Interviewer: The target is a plasmid stabilization protein from Burkholderiales.

Target sequence: MSFSLKVSPAVKQELEQAYNWYAERSDKAAQAFRDEVLAAFDLVAQHPDRFPLWDDLVRRCVLKHYPYSVYYSIDERVVNILAVGHNRRCAGYWKP

Starting binder: MSEEKREILEAVERFARALRAILPRLSPEEKRRFLERKRDESRGAIRAIEASLSEREREELSYALFLLSFAVDTMFSELFREVRR

Backbone model:
């Protein structure tokens, strides 16, 4: 059984900001960024324990072609997407 | 959920294609107002769907609604940039 995904509201804003940043430079790059993020979401839902722990509870899936990572936690059969953040930015800003 | 993602993204892409077919028939000012109206209508429709769902249904459909909302918002952002250029 695949895990269900929950995406925190802050992540939508983060993704829109990053998407728009790429789109001001290249529509093609922005679309590829979105596709890669959504593919990463699929991958973490299918294989939630595949990616290394970033801290005790949060895992990190680093994107291949963009300097961003997907940060998520696992709770029962739910993958909680906590952040999609730039690799050179301070982590942990998503804390509840 | 891969197939559901594809269906949602393709539906939004078809909607974008329809809007792009209309835009050249409008003046620059009309293009902007048209897109603002369609964006607001689309956001309102998504909110109405969310409001009509039970808490269990919202949980079950949480990701699908995220995908729809994200795809719609990024599509309109792209269209606004095209009109600005």
């Amino acid at each position: 059984m695949s895990f269900s995904l929950k995406v925190s509201p802050a992540v939508k804003q983060e993704l829109e900001q990053a998407y728009n940043w790429y789109a001001e430079r290249s529509d093609k790059a922005a679309q590829a960024f979105r596709d890669e993020v959504l593919a990463a979401f699929d991958l973490v839902a299918q294989h939630p324990d595949r990616f290394p722990l970033w801290d005790d509870l949060v895992r990190r899936c680093v994107l291949k072609h963009y300097p961003y990572s997907v940060y998520y936690s696992i709770d029962e059969r739910v993958v909680n997407i906590l952040a999609v953040g730039h690799n050179r930015r301070c982590a942990g800003y998503w804390k509840p | 959920m891969s197939e559901e993602k594809r269906e949602i993204l393709e539906a939004v892409e078809r909607f974008a294609r329809a809007l792009r077919a209309i835009l050249p028939r409008l003046s620059p000012e009309e293009k902007r107002r048209f897109l603002e109206r369609k964006r607001d209508e689309s956001r309102g429709a998504i909110r109405a769907i969310e409001a009509s769902l039970s808490e269990r249904e919202r949980e079950e459909l949480s990701y699908a609604l995220f995908l729809l909302s994200f795809a719609v918002d990024t599509m309109f952002s792209e269209l606004f940039r095209e009109v600005r250029r």

All structures and binding changes here are a computer model's predictions, not observations.

The first mutation is Arg85Ile, at the binder's tail, where arginine forms a salt bridge with the target's Asp27. True or false: this mutant is predicted to outperform the parent sequence.

Designer: False, the two tie. Isoleucine finds no lasting contact, so that peripheral salt bridge seems dispensable. We keep the parent sequence.

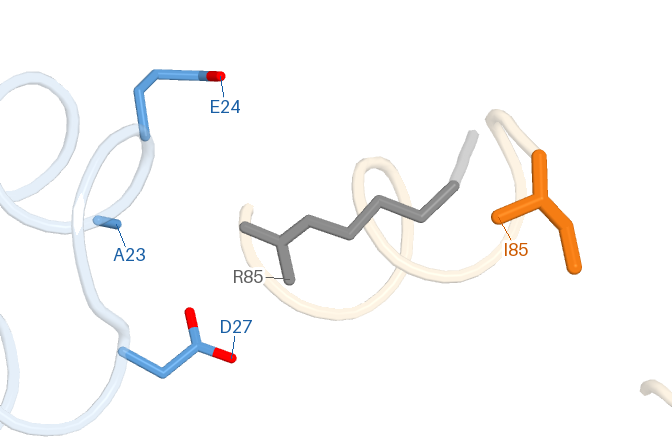
Arg85Ile beside target Ala23, Glu24 and Asp27, with the old side chain gray, the new one orange and target residues blue. Each close-up shows one of several predicted models, with close polar atoms joined by dashes; the text counts only contacts that most of the models share.

Interviewer: The binder's Phe70, in helix 3, rests against the target's Leu15, Glu16 and Arg34. Would Phe70Ala change predicted binding?

Designer: Yes, it is far weaker, with no reliable bound arrangement. A methyl group probably leaves too much of this central space empty.

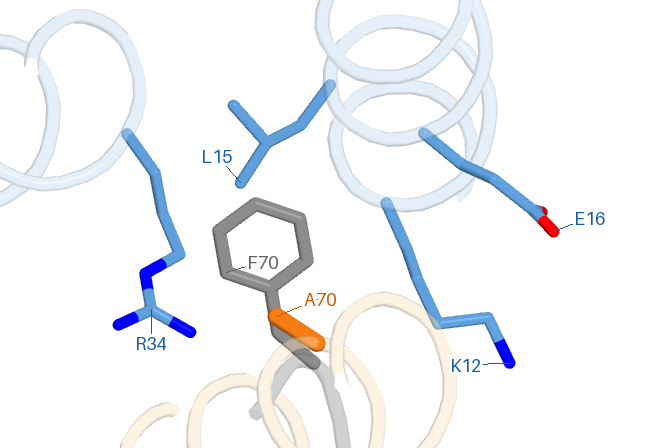
Phe70Ala with target Lys12, Leu15, Glu16 and Arg34.

Interviewer: Ser62, also in binder helix 3, only grazes the target's Leu5 and Lys6. Is Ser62Trp a help, a hindrance or neither?

Designer: A large hindrance to predicted binding. Tryptophan does reach the target's Lys6 and Val7, but its bulk may keep the helix from settling against that strand.

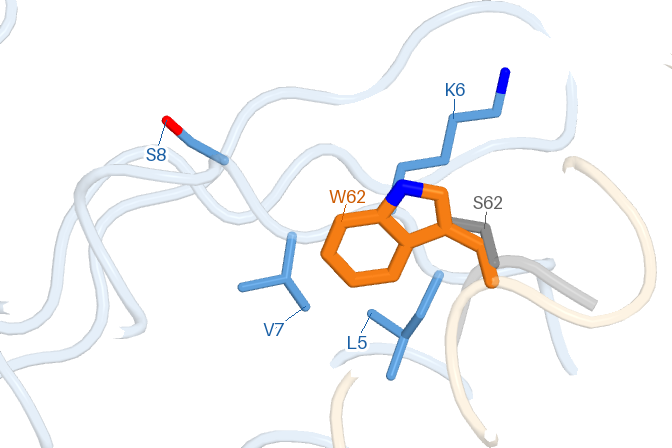
Ser62Trp with target Leu5, Lys6, Val7 and Ser8.

Interviewer: The binder's Ser69 touches and hydrogen-bonds to the target's Lys12. Would you expect Ser69Arg to loosen the hold?

Designer: Yes, the modelled hold loosens. Arginine still touches that lysine but loses the hydrogen bond, and the two positive charges probably repel.

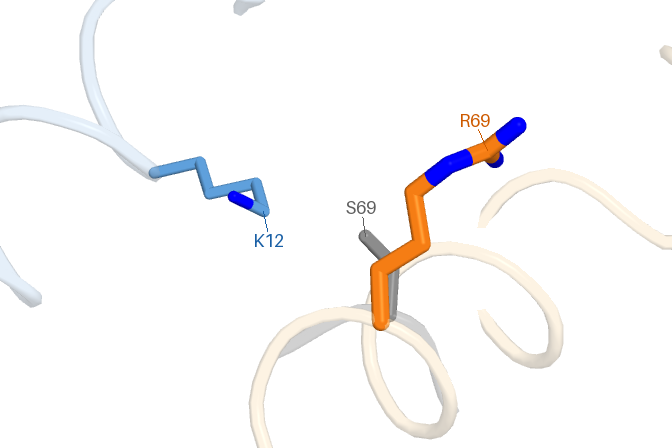
Ser69Arg with target Lys12.

Interviewer: Next is Tyr63Met/Leu67Trp/Ser69Asp, all in helix 3. Tyr63 lies on the target's Leu5, Val7 and Phe41, Leu67 on its Leu38, and Ser69 bonds to its Lys12. True or false: this mutant should outperform the parent sequence.

Designer: False, it is predicted to underperform. Methionine keeps tyrosine's partners, tryptophan adds the target's Val37 and Phe41, and aspartate pairs with its Lys12. But the binder's Phe66 loses the target's Phe41, and polar links to target Lys6 and Arg34 vanish. Tryptophan may crowd its neighbors, though no mutation is isolated here.

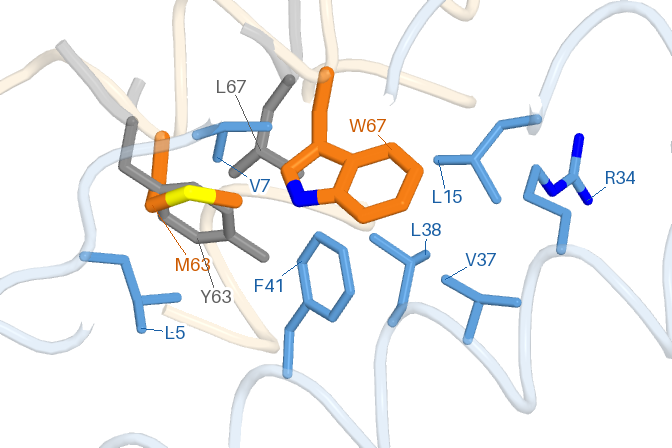
Tyr63Met and Leu67Trp with target Leu5, Val7, Val37, Leu38 and Phe41.

Interviewer: Take Lys5Ile/Tyr63Trp/Asp73His. Lys5, in binder helix 1, touches the target's Leu38 and pairs with its Asp42. Tyr63 covers target Leu5, Val7 and Phe41, while Asp73 pairs with target Lys12 but sits near the like-charged Glu16. Does predicted binding differ?

Designer: Yes, it is weaker. Tryptophan keeps the same partners, isoleucine retains only the target's Leu38, and histidine hydrogen-bonds to its Asn20. Both of those salt bridges go, as does the binder's Glu59 link to target Lys6, which may contribute.

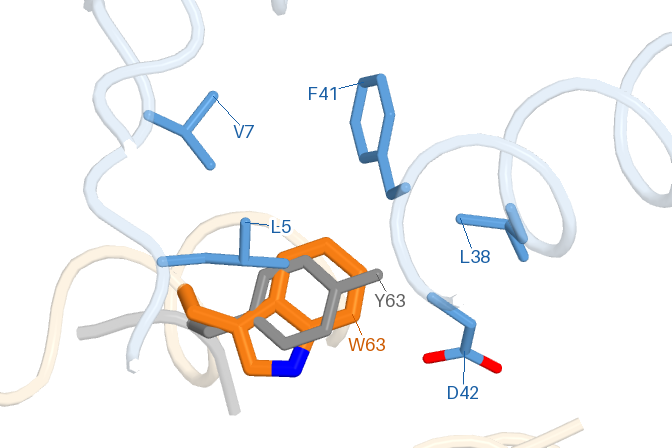
Tyr63Trp, within the triple mutant, with target Leu5, Val7, Leu38, Phe41 and Asp42.

Interviewer: What is your verdict on Tyr63Trp alone, on that same hydrophobic patch?

Designer: A large hindrance, by prediction. The ring trades the target's Val7 for Leu38, and the binder's Glu78 loses its hydrogen bond to target Gln31. The larger ring probably fits poorly, and its two earlier companions apparently softened the damage.

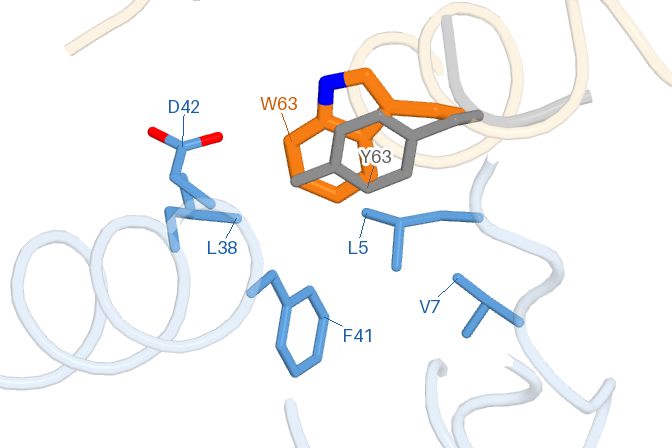
Tyr63Trp alone with target Leu5, Val7, Leu38, Phe41 and Asp42.

Interviewer: The binder's Leu9 and Leu67 both touch the target's Leu38, and Arg81 leans on its Ala23. Would you expect Leu9Ile/Leu67His/Arg81Ala to loosen the hold?

Designer: Yes, greatly, and the model cannot place the binder with confidence. Polar histidine against a hydrophobic leucine is a plausible cause, but any of the three could contribute.

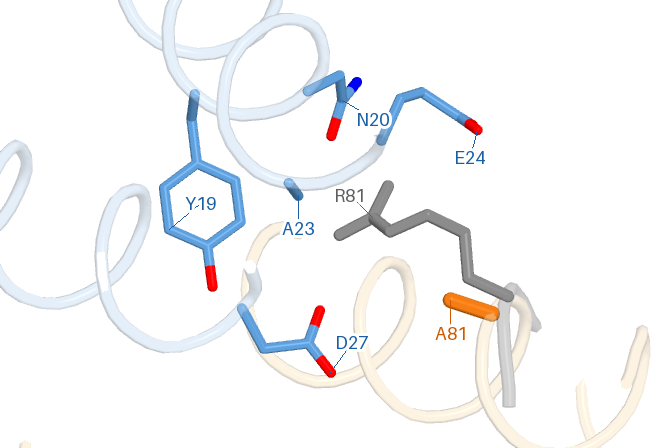
Arg81Ala, overlaid on the parent sequence's pose, with target Tyr19, Asn20, Ala23, Glu24 and Asp27.

Interviewer: Now Phe66Met/Phe70Tyr/Arg84Ser. Phe66 nestles among the target's Val7, Lys12, Leu15 and Phe41, Phe70 meets its Leu15, Glu16 and Arg34, and Arg84 pairs with its Glu24. True or false: this beats the parent sequence.

Designer: False, predicted binding is much weaker. Methionine and tyrosine keep the old partners, tyrosine adds the target's Tyr19, and serine loses the salt bridge. The contacts hardly explain so large a drop. Perhaps methionine fills its space less well, or the new hydroxyl is awkwardly buried.

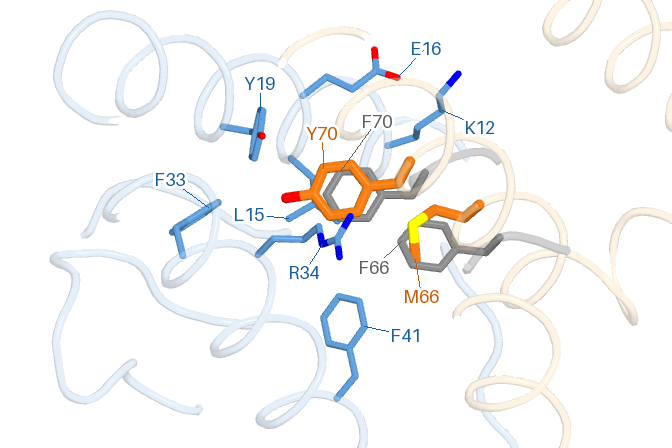
Phe66Met and Phe70Tyr with target Lys12, Leu15, Glu16, Tyr19, Arg34 and Phe41.

Interviewer: The binder's Glu59 forms a salt bridge with the target's Lys6. Would Glu59Ser bind any differently?

Designer: Essentially no differently, the model says. Serine hydrogen-bonds to the same lysine, which appears sufficient at this edge.

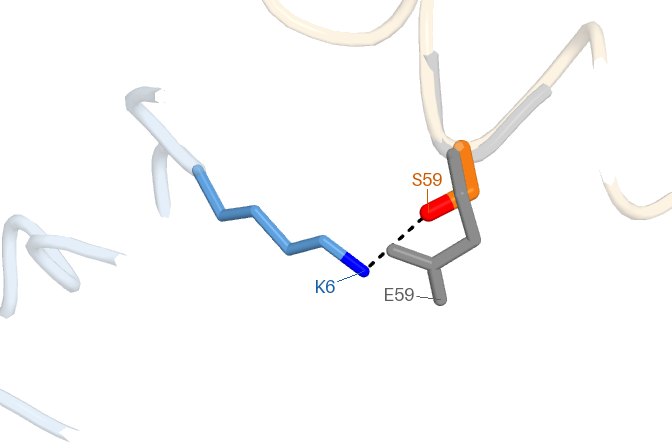
Glu59Ser with target Lys6.

Interviewer: Ser2, in the binder's opening loop, just brushes the target's Asp42. Does Ser2Asn help or hinder?

Designer: Neither, in the prediction. Asparagine is just as loosely engaged, so we still have the starting sequence.

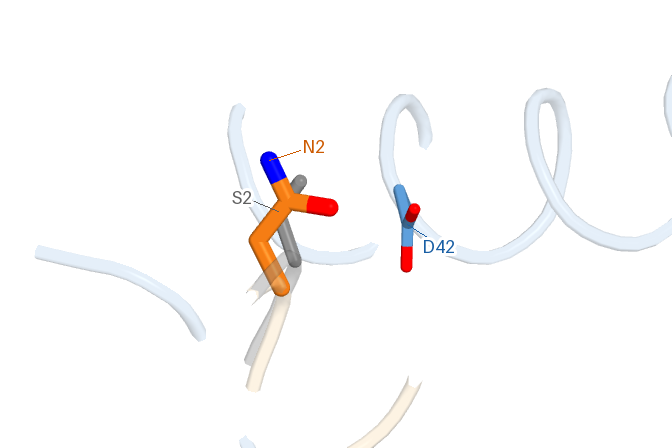
Ser2Asn with target Asp42.

Interviewer: Back to the binder's Phe70, against the target's Leu15, Glu16 and Arg34. Would you expect Phe70Leu to loosen the hold?

Designer: No, the predicted hold tightens, and this becomes the parent sequence. Leucine keeps the target's Leu15 and Arg34 and leaves Glu16. It probably fills the space alanine could not, while fitting more easily than a rigid ring. The gain comes although binder Glu59 and Arg85 lose their salt bridges.

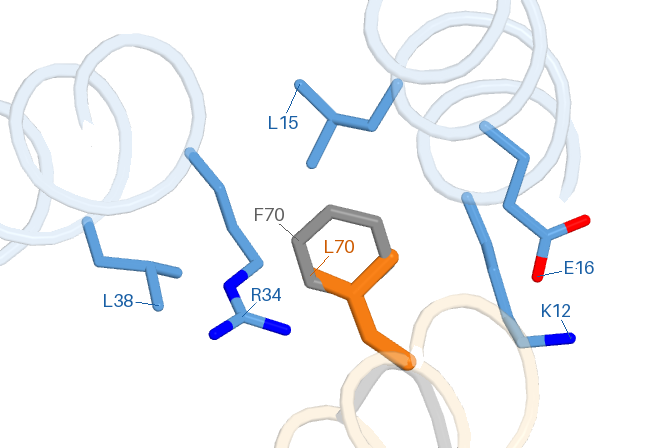
Phe70Leu with target Lys12, Leu15, Glu16, Arg34 and Leu38.

Interviewer: Consider Phe66Ile/Ser69Gln/Arg84Tyr. Phe66 now touches the target's Val7, Lys12 and Phe41, Ser69 bonds to its Lys12, and Arg84 pairs with its Glu24. True or false: this outperforms the parent sequence.

Designer: False, it is predicted to do far worse, with no dependable docking. Branched isoleucine may be a poor substitute for a flat ring, but two polar partners change as well, so the cause is uncertain.

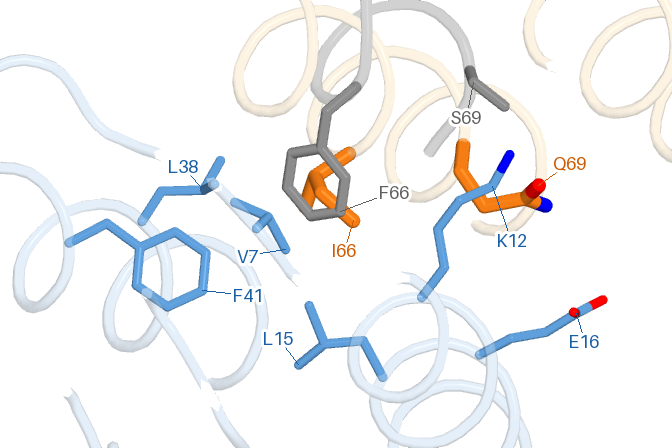
Phe66Ile and Ser69Gln with target Val7, Lys12, Leu15, Glu16 and Phe41.

Interviewer: The binder's Glu78 hydrogen-bonds to the target's Gln31 and lies against its like-charged Asp27. Would Glu78His alter binding?

Designer: Hardly at all, as modelled. Histidine still touches that aspartate, and relief from repulsion may offset the lost hydrogen bond. It is not carried forward.

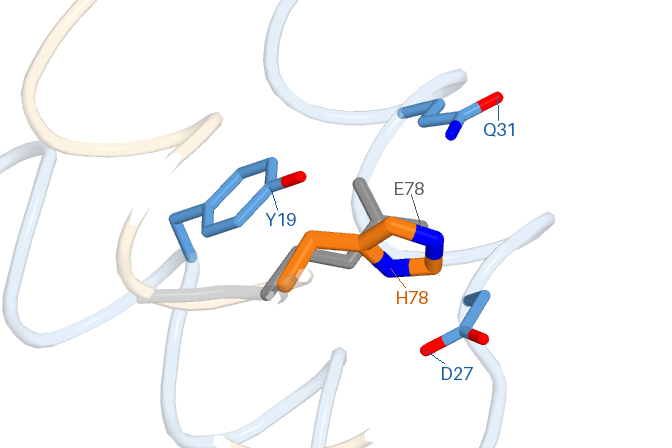
Glu78His with target Tyr19, Asp27 and Gln31.

Interviewer: And your verdict on Leu70Arg, where leucine meets the target's Leu15 and Arg34?

Designer: A large predicted hindrance, leaving no credible bound structure. It would likely bury a positive charge at a hydrophobic spot flanked by the target's Lys12 and Arg34.

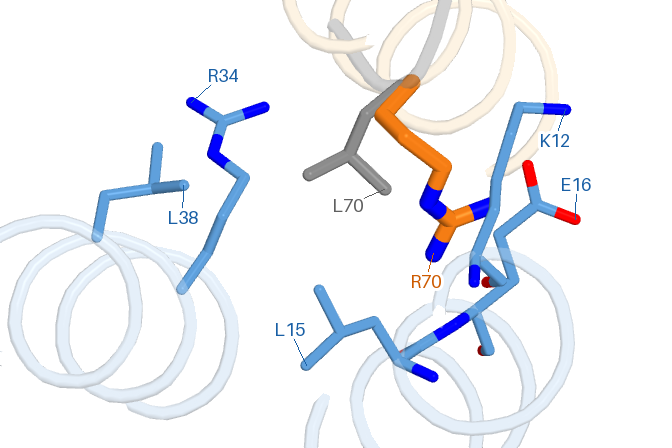
Leu70Arg, overlaid on the parent sequence's pose, with target Lys12, Leu15, Glu16, Arg34 and Leu38.

Interviewer: Next is Asp73Ser/Thr74Leu/Glu78Arg, along helix 3. Asp73 pairs with the target's Lys12 but abuts its Glu16. Thr74 touches target Tyr19 and bonds to Arg34, and Glu78 bonds to target Gln31 beside Asp27. Would you expect a looser hold?

Designer: No, it is predicted to tighten, giving a new parent sequence. Serine hydrogen-bonds to the target's Glu16, leucine spreads across its Glu16, Tyr19 and Arg34, and arginine only skims its Tyr19 and Gln31. Removing two acid-to-acid encounters while adding hydrophobic surface probably helps, though the credit belongs to the set.

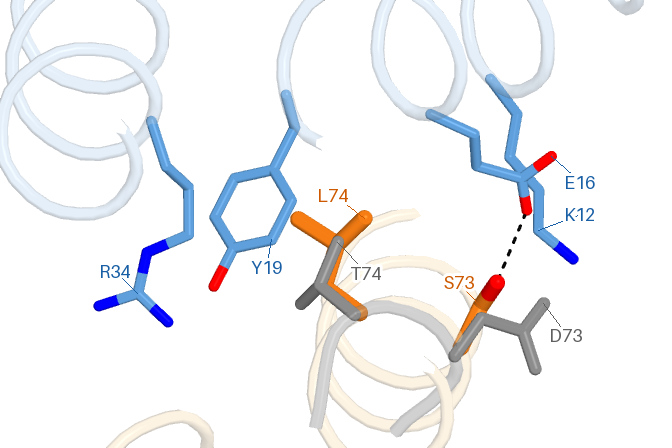
Asp73Ser and Thr74Leu with target Lys12, Glu16, Tyr19 and Arg34.

Interviewer: In Met1Trp/Ser69Trp/Ser77Thr, Met1 and Ser77 start out barely reaching the target's Asp42 and Asn20, respectively, and Ser69 bonds to its Lys12. True or false: this outperforms the parent sequence.

Designer: False, computed binding falls sharply. The binder's Trp1 finds no stable partner, Thr77 meets target Tyr19 and Asn20, and Trp69 lies on target Lys12 and Glu16 without the hydrogen bond. That loss echoes Ser69Arg, making position 69 a suspect.

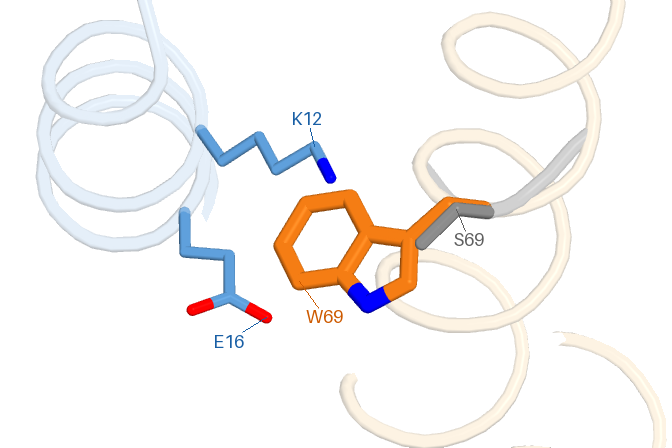
Ser69Trp with target Lys12 and Glu16.

Interviewer: Take Lys5Arg/Phe66Trp/Ser73Asp. Lys5 contacts the target's Leu38 and Asp42, Phe66 its Val7, Lys12 and Phe41, and Ser73 its Glu16. Would this bind differently?

Designer: Essentially no differently, by prediction, so the parent sequence stays. Arginine keeps the salt bridge and adds the target's Ala39, while tryptophan adds its Leu15. Aspartate restores both the attraction to target Lys12 and the repulsion from Glu16. Gains and losses may cancel.

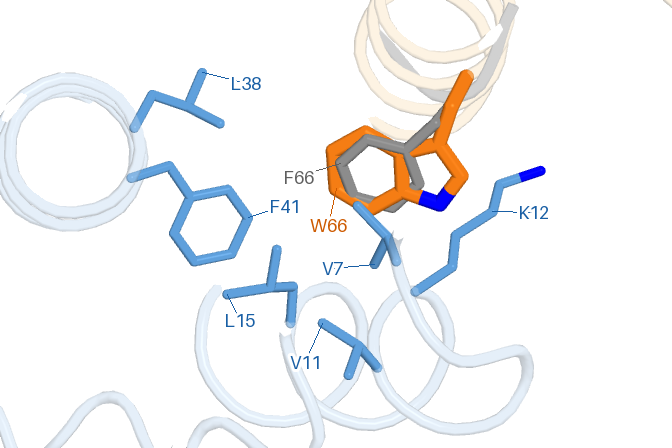
Phe66Trp with target Val7, Val11, Lys12, Leu15, Leu38 and Phe41.

Interviewer: What is your verdict on Phe66Tyr, where the ring touches the target's Val7, Lys12 and Phe41?

Designer: A large hindrance to predicted binding. Only the target's Val7 stays in contact. Since the bigger tryptophan was tolerated in combination, the likely trouble is a hydroxyl pointing into a hydrophobic pocket, rather than size alone.

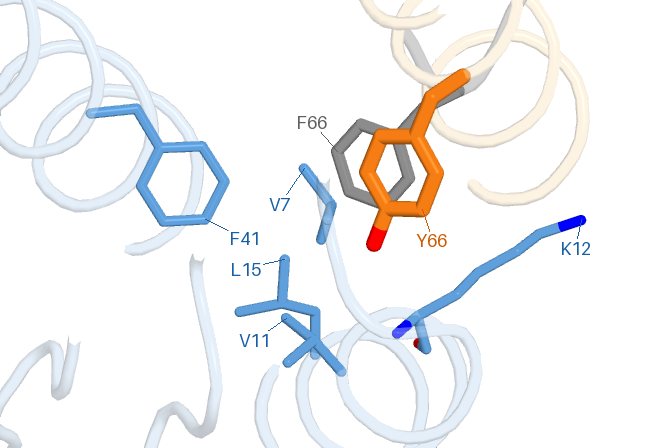
Phe66Tyr with target Val7, Val11, Lys12, Leu15 and Phe41.

Interviewer: Which design comes out best overall?

Designer: The one carrying Phe70Leu/Asp73Ser/Thr74Leu/Glu78Arg. It is predicted to bind far better than the start, with a confidently modelled interface.

Final binder: MSEEKREILEAVERFARALRAILPRLSPEEKRRFLERKRDESRGAIRAIEASLSEREREELSYALFLLSLAVSLMFSRLFREVRR

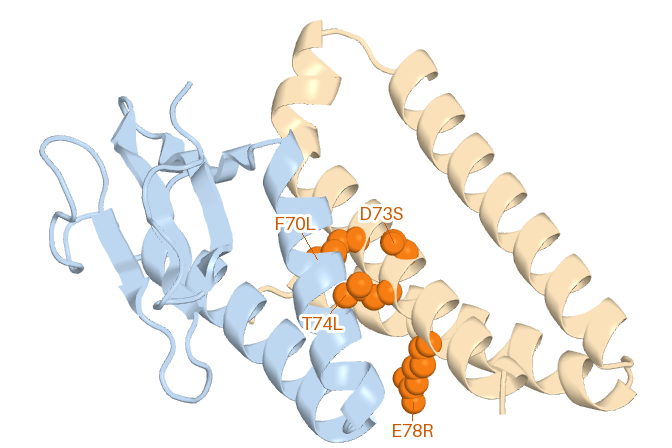
The final complex, with the target pale blue, the binder pale orange and side chains changed from the start as orange spheres.

Interviewer: So what does this target want from a binder?

Designer: The predictions favor a well-fitted hydrophobic stripe along helix 3. That means tyrosine at 63 and phenylalanine at 66 over the target's Val7 and Phe41, leucine at 67 on its Leu38, and a medium-sized hydrophobic residue, leucine, at 70 on its Leu15. Beside the stripe, they favor serine at 69 for the target's Lys12 and, as a set, serine at 73, leucine at 74 and arginine at 78.

The binder's Lys5 and Arg84 keep salt bridges with target Asp42 and Glu24, though neither is tested alone, while positions 2, 59 and 85 look forgiving. The predictions argue against tryptophan at 62 or 63, tyrosine at 66, long or bulky side chains at 69, and a tiny or positively charged one at 70. Extra contacts alone are no sign of a better fit.